The starting design is an 86-residue minibinder that lays two helices against its target, a thioredoxin family protein from Saccharopolyspora sp. HNM0983. All structures and outcomes here are computed from models of the interface, and none is measured.

Target sequence: MSAGRGPRKGAPVARIPEQLAERLGAARPGELTLLQLSSTFCAPCRHARVLLDDLARRTTGLRHVDVDLTHHPEWADALQVHSTPTTLVLDPAGAELLRVAGVPKRAALAEALRPHLPGAAAER

Starting binder sequence: DDPYERWDRALIRILQMDADAAMQSESPERTRRMIDAAERESIRLIRERAPDNLEKQRQLIRPIRREIRELRRELERVFRRRRRRR

Backbone model:
Amino acid sequence: MSAGRGPRKGAPVARIPEQLAERLGAARPGELTLLQLSSTFCAPCRHARVLLDDLARRTTGLRHVDVDLTHHPEWADALQVHSTPTTLVLDPAGAELLRVAGVPKRAALAEALRPHLPGAAAER
Amino acid sequence: DDPYERWDRALIRILQMDADAAMQSESPERTRRMIDAAERESIRLIRERAPDNLEKQRQLIRPIRREIRELRRELERVFRRRRRRR
Repeated sequence: MSAGRGPRKGAPVARIPEQLAERLGAARPGELTLLQLSSTFCAPCRHARVLLDDLARRTTGLRHVDVDLTHHPEWADALQVHSTPTTLVLDPAGAELLRVAGVPKRAALAEALRPHLPGAAAER
Repeated sequence: DDPYERWDRALIRILQMDADAAMQSESPERTRRMIDAAERESIRLIRERAPDNLEKQRQLIRPIRREIRELRRELERVFRRRRRRR
């Protein structure tokens, strides 16, 4: 009895709505995306935005995109977001590698990203 | 299942999420102002989503207003409880 072991690797955008994937656009080869999921009336979301923007600017192969779920509530359901901010880390194909609820801790997030970044020690 | 109604329910869940967070961390006055602003924004988004269909707008607005009333009631309950009776 062969277990119907889940889908093969490389089903990268299965969980990201197509419209959201189109809005993100293609990542560069090897580029990770910090997808910040915010809402209009989320007080801590500004702090997350500043932190993630800064981290992305300082890190080769990392970009930050902030999306307001109040304007796209159907995406909150599709992504199973239960609090804001929530940050998804997406690989270059758009597959979710990890997620962080709340304002991320910079050092912890940077450490979690390191195995996925090409040349993590080549920070410029 | 009606895509408009699914969308509306998802919006209501976001309203609940923001209100619950505000009740945990903000003053009653700030939370009330947030709920009022969220009601206005939700109605604006509904009109934008169904711009030529007043009947659909009314259909979607009704559950929003019902939820806003429930959130205001919960706000009063939460802050009444915080004043604690001894």

On the binder's first helix, W7, A10, L11 and I14 gather around target P73, with I14 also reaching L69. Binder W7 hydrogen-bonds to target E74, R13 forms a salt bridge with target D77, and M17 rests on target H82 and S83. Binder D18 hydrogen-bonds to target S39 and lies against target F41.

The second helix meets that same aromatic ring with M34, A37, A38 and E41. Binder E41 also hydrogen-bonds to target H71, while L45 covers target T70 and H71. Each mutant is made from, and compared with, the best design so far, called the working design. Replacements always refer to the binder.

## Mutant 1: I14->K

Binder I14, on the first helix, lies against target L69 and P73. Upon I14->K, the complex is predicted to form far less readily.

The mutant has no reliable placement on the target. Lysine probably brings a charge into a nonpolar patch, where it would shed water without compensation. I14 is kept.

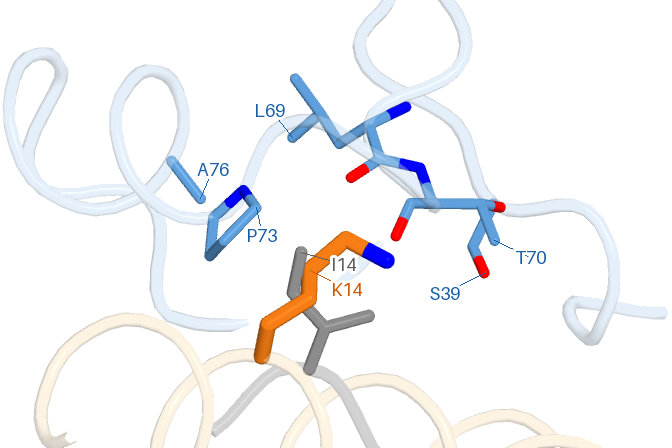
I14->K is shown near target L69, T70, P73 and A76, with the old side chain gray, the new one orange and target residues blue. These views use one predicted model apiece and draw its polar contacts as dashes; some don't hold up in repeat predictions, and the text doesn't count them.

## Mutant 2: A37->K

Binder A37, on the second helix, touches target F41. With the working design as the baseline, A37->K sharply lowers predicted affinity.

The lysine contacts target T40 instead. Binder M34 gains target A43, but binder E41 loses its hydrogen bond to target H71. The long side chain seems to disturb how this helix sits, and A37 stays.

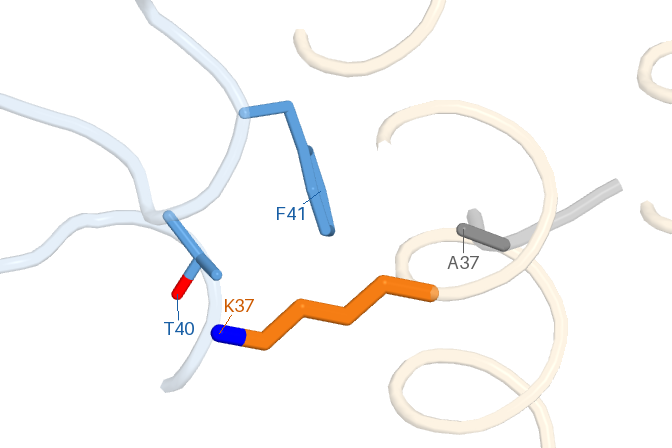
A37->K is shown with target T40 and F41.

## Mutant 3: L11->M, D18->T and E26->D

On the first helix, L11 touches target P73, and D18 engages target S39 and F41. Binder E26, in a loop, grazes target A43. Together, L11->M, D18->T and E26->D likely make a much looser binder than the working design.

No dependable arrangement of the complex emerges. Losing the D18 carboxylate is a plausible cause, but the three effects cannot be separated. None of the replacements is retained.

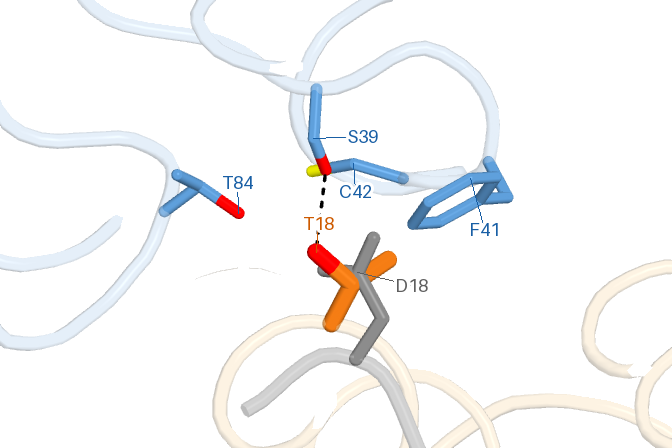
D18->T is shown with target S39, F41, C42 and T84.

## Mutant 4: R13->I

Binder R13 reaches from the first helix to pair with target D77. Upon R13->I, the modelled complex forms much less readily.

Where the binder would sit becomes uncertain. Isoleucine has neither the reach nor the charge to pair with an aspartate, which suggests that the salt bridge helps hold the helix in place. R13 remains.

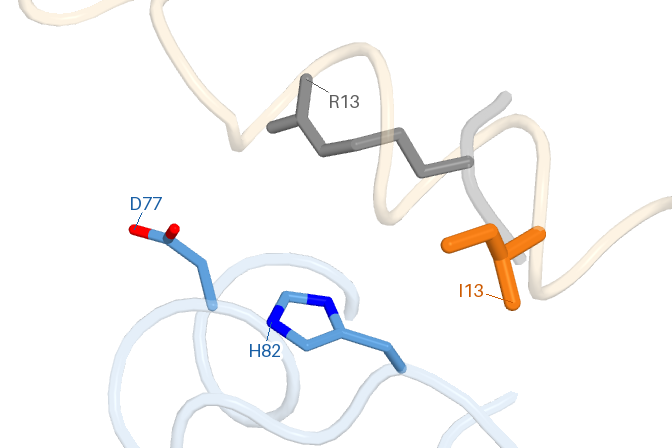
R13->I is shown with target D77 and H82.

## Mutant 5: T31->V

Binder T31, on the second helix, has no lasting contact with the target. Measured against the working design in the model, T31->V greatly lowers expected affinity.

The valine also stays clear of the target, while binder E41 loses its contact with target F41. Exchanging a hydroxyl for a methyl may alter the binder's own packing, but the contacts do not explain so large an effect. T31 is kept.

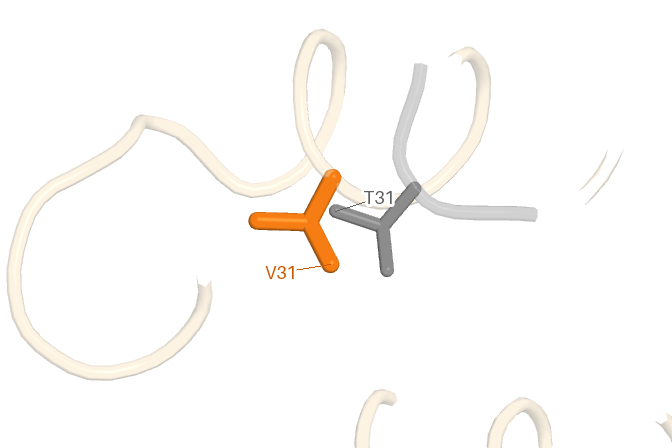
T31->V is shown, with no target residue close enough to be drawn.

## Mutant 6: A38->K

Binder A38, on the second helix, sets its methyl group against target F41. A38->K likely makes the binder far looser than the working design.

The model finds no convincing way to dock it. The space beside the ring probably cannot hold a long, charged side chain, and A38 stays.

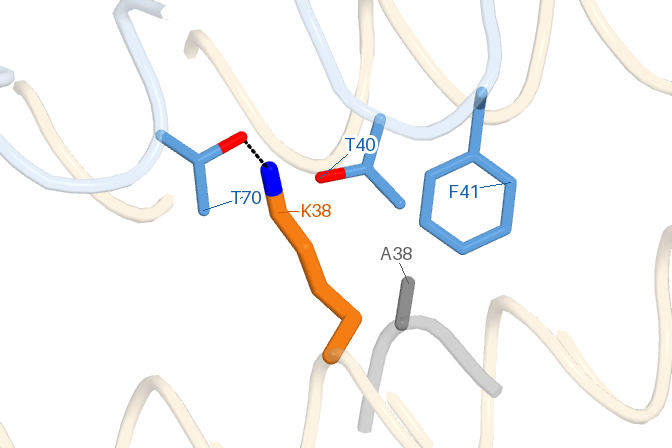
A38->K is shown with target T40, F41 and T70.

## Mutant 7: A10->E, L11->K and E41->D

Binder A10 and L11 both touch target P73, while binder E41 contacts target F41 and hydrogen-bonds to H71. Upon A10->E, L11->K and E41->D, the complex is expected to form far less readily.

The binder's position is left unresolved. Two charges now stand where nonpolar groups met the proline, and the shorter aspartate may not reach the histidine. Any of these could contribute, and all three are dropped.

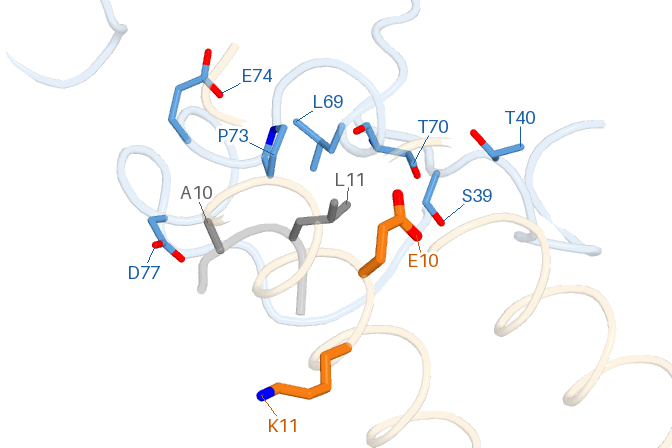
L11->K and A10->E are shown near target T70, P73, E74 and D77, with the mutant laid onto the earlier design's pose.

## Mutant 8: A37->V

Binder A37 is one of the second-helix residues bordering target F41. Relative to the working design, A37->V lowers predicted affinity by a wide margin.

The valine makes no persistent target contact. Binder I14 picks up target F41, but the hydrogen bond from binder E41 to target H71 disappears, as it does with lysine. Added bulk may be the shared problem, and valine's branching also suits a helix poorly. Alanine is retained.

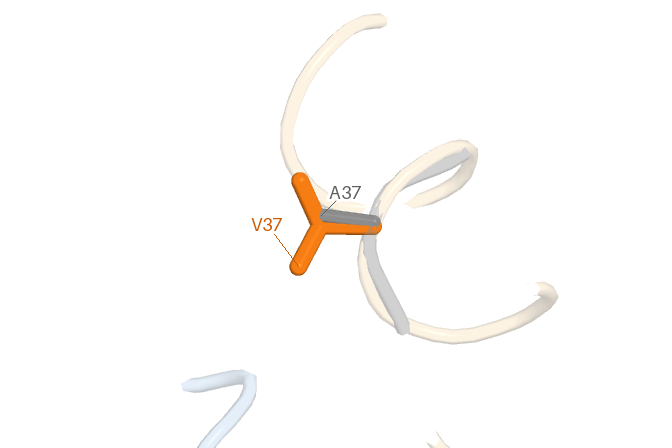
A37->V is shown with the old binder laid onto the new pose and no target residue close enough to be drawn.

## Mutant 9: A38->I

Binder A38 offers target F41 only a small nonpolar surface. A38->I likely yields a much looser binder than the working design.

No trustworthy model of the complex results. Since both a charged and a nonpolar replacement fare badly here, lack of room is the simplest inference. A38 remains.

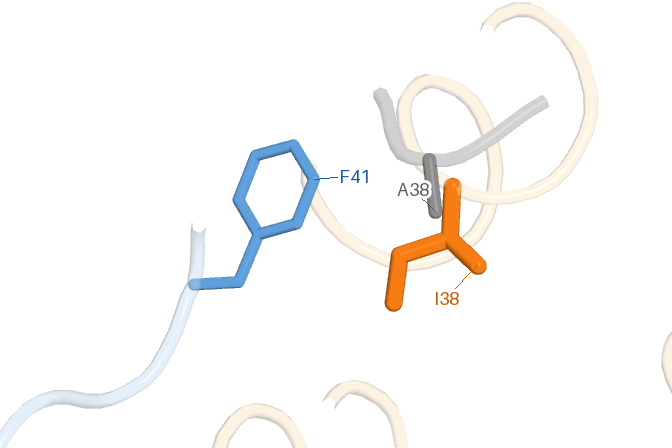
A38->I is shown with target F41.

## Mutant 10: P3->A

Binder P3 sits at the start of the first helix and does not consistently touch the target. Upon P3->A, the complex is predicted to form more readily.

The alanine is no more engaged with the target, so contacts do not account for the gain. It restores a backbone amide hydrogen and frees the constraint of the proline ring, which might change how the helix begins. This mutant becomes the working design.

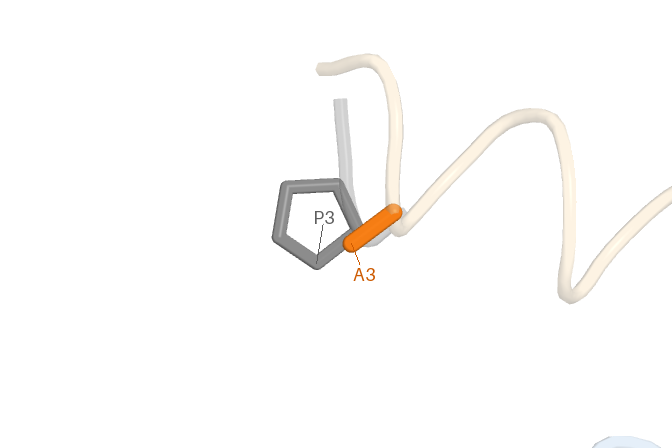
P3->A is shown, with no target residue near enough to be drawn.

## Mutant 11: A21->F

Binder A21, late in the first helix, has no regular partner on the target. With the new working design as the baseline, A21->F steeply lowers predicted affinity.

The phenylalanine reaches target A43 and P44, but other contacts of the working design vanish. Binder I14 leaves target A76, A37 leaves target F41, and D18 loses a hydrogen bond to the F41 backbone. The ring appears to gain its foothold by prying the established interface apart. A21 is kept.

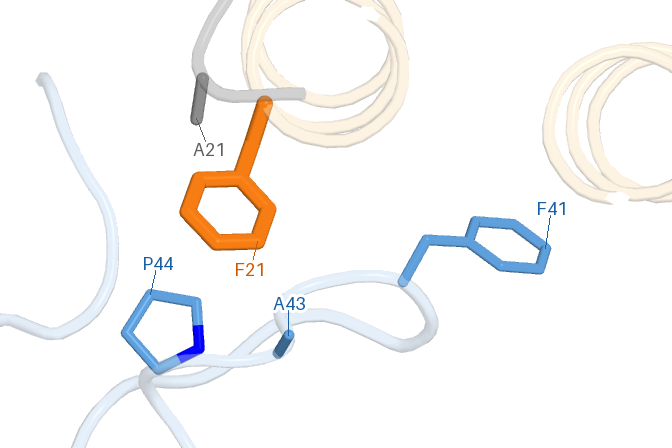
A21->F is shown with target F41, A43 and P44.

## Mutant 12: L11->I

Binder L11 lies against the ring of target P73. L11->I likely makes the binder far looser than the working design.

The mutant cannot be placed with confidence. Isoleucine matches leucine in size and nonpolar character but branches closer to the backbone, so the fit here seems to depend on shape. L11 stays.

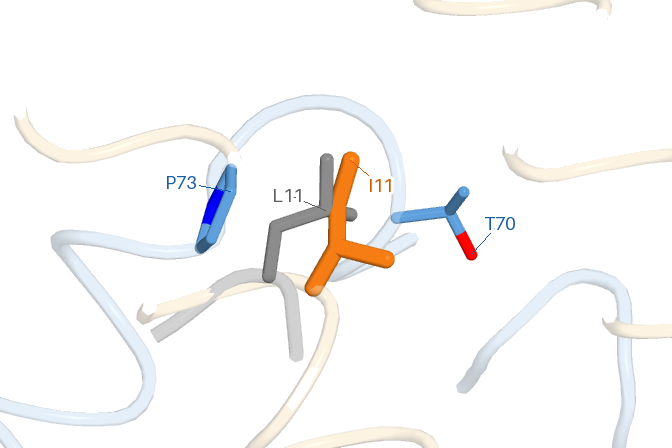
L11->I is shown with target T70 and P73.

## Mutant 13: E26->V

Binder E26, in the loop between the first two helices, only brushes target A43. Upon E26->V, the modelled complex forms much less readily.

The binder has no well-defined seat on the target. So light a contact hardly explains this, though valine might disfavor the loop's conformation. E26 is retained.

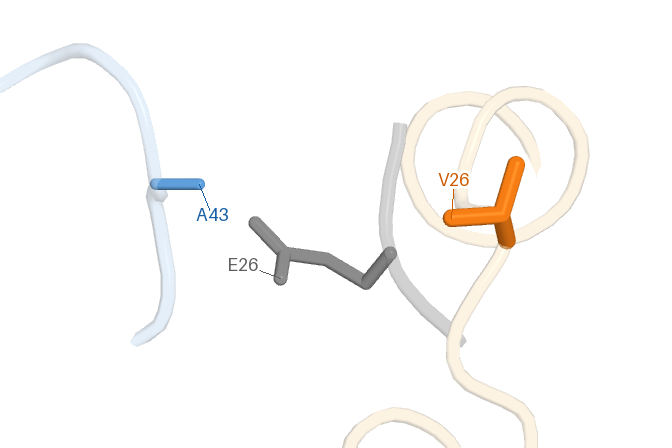
E26->V is shown with target A43, the mutant being laid onto the earlier design's pose.

## Mutant 14: D18->A

In the working design, binder D18 hydrogen-bonds to target S39 and to the backbone of F41, and also lies against F41. From that baseline, D18->A greatly lowers expected affinity.

No credible bound arrangement is found. Alanine's side chain cannot accept hydrogen bonds, so the carboxylate probably anchors the binder to this target loop. That reading also fits the earlier mutant containing D18->T. D18 remains.

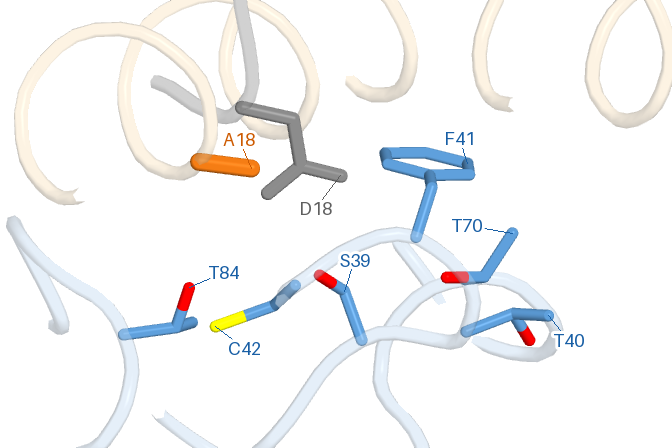
D18->A is shown near target S39, T40, F41 and C42.

## Mutant 15: A37->M

Binder A37 meets target F41 with a single methyl group. A37->M likely gives a much looser binder than the working design.

Methionine keeps that contact, but binder D18 loses its hydrogen bond to the F41 backbone. Lysine, valine and methionine each cost a hydrogen bond elsewhere, suggesting that anything larger than alanine shifts the binder. The replacement is dropped.

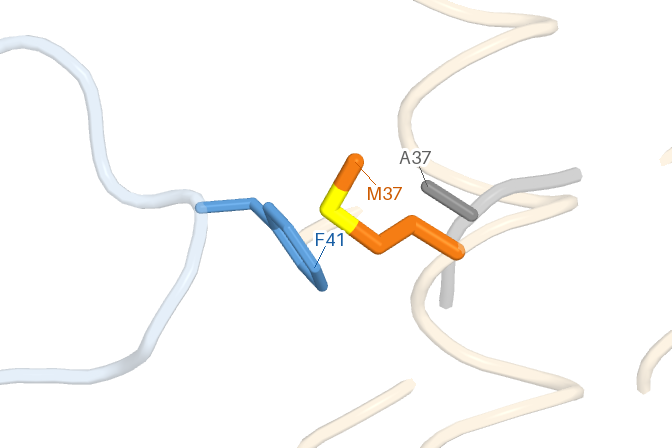
A37->M is shown with target F41.

## Mutant 16: E41->L

Binder E41, on the second helix, lies against target F41 and hydrogen-bonds to target H71. Upon E41->L, the complex is predicted to form more readily.

The leucine contacts target T40 and F41, and binder I14 gains target T70. A nonpolar side chain probably suits the aromatic ring well enough to outweigh the lost hydrogen bond. That bond is evidently dispensable, so its loss in the earlier A37 mutants may have been a symptom of poor fit. L41 joins A3 in the working design.

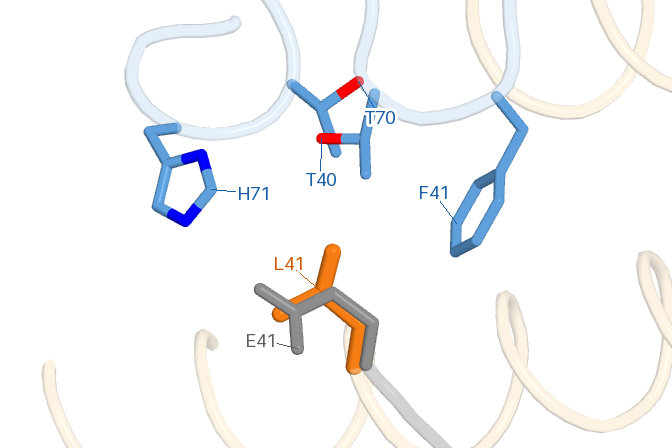
E41->L is shown with target T40, F41, T70 and H71.

## Mutant 17: I14->V, M17->W and A37->G

Binder I14 now touches target L69, T70, P73 and A76. Binder M17 rests on target H82 and S83, and A37 borders target F41. With the working design as the baseline, I14->V, M17->W and A37->G together raise predicted affinity.

The tryptophan spreads across target A76, V81, H82, S83 and T84 and hydrogen-bonds to the H82 backbone. The valine keeps L69 and T70, the glycine only skims F41, and binder D18 gains target C42. The broad indole may fill space that the smaller valine helps free, while glycine may let the second helix settle closer. No replacement can be credited alone, and all three are carried forward.

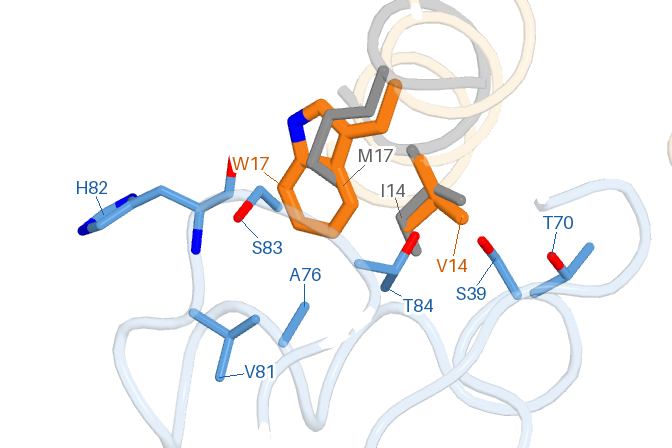
M17->W and I14->V are shown near target T70, A76, V81, H82, S83 and T84.

## What the target asks of a binder

The best design overall carries P3->A, I14->V, M17->W, A37->G and E41->L. Its interface is modelled with confidence, and it is predicted to bind far better than the starting design.

Final binder sequence: DDAYERWDRALIRVLQWDADAAMQSESPERTRRMIDGAERLSIRLIRERAPDNLEKQRQLIRPIRREIRELRRELERVFRRRRRRR

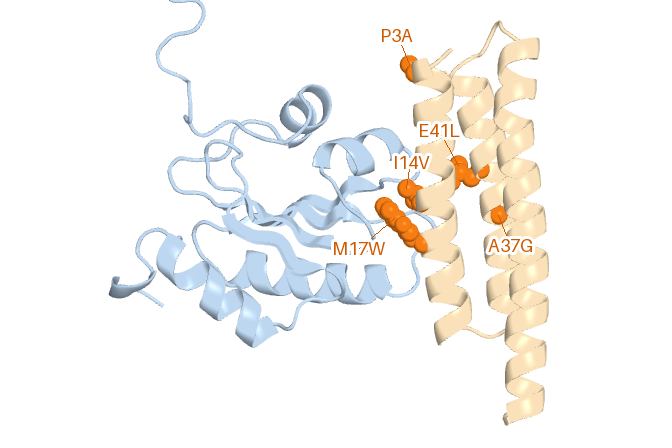
The whole final complex is shown with the target pale blue, the binder pale orange and the side chains that differ from the start as orange spheres.

The predictions favor nonpolar cover for target P73 and nearby L69 and T70, supplied by binder W7, A10, L11 and V14, with leucine preferred to isoleucine at position 11. They favor two polar anchors, binder R13 for target D77 and binder D18 for target S39 and the F41 backbone. Tryptophan at binder position 17 suits target V81 to T84, at least alongside V14 and G37.

Around target F41, the models favor binder M34 and L41 with small residues at 37 and 38, while L45 covers target T70 and H71. They disfavor lysine at 14, added bulk at 21, 37 or 38, and removal of either anchor. Positions with little or no contact also matter in these predictions, which prefer alanine at binder position 3 and count against valine at 26 or 31.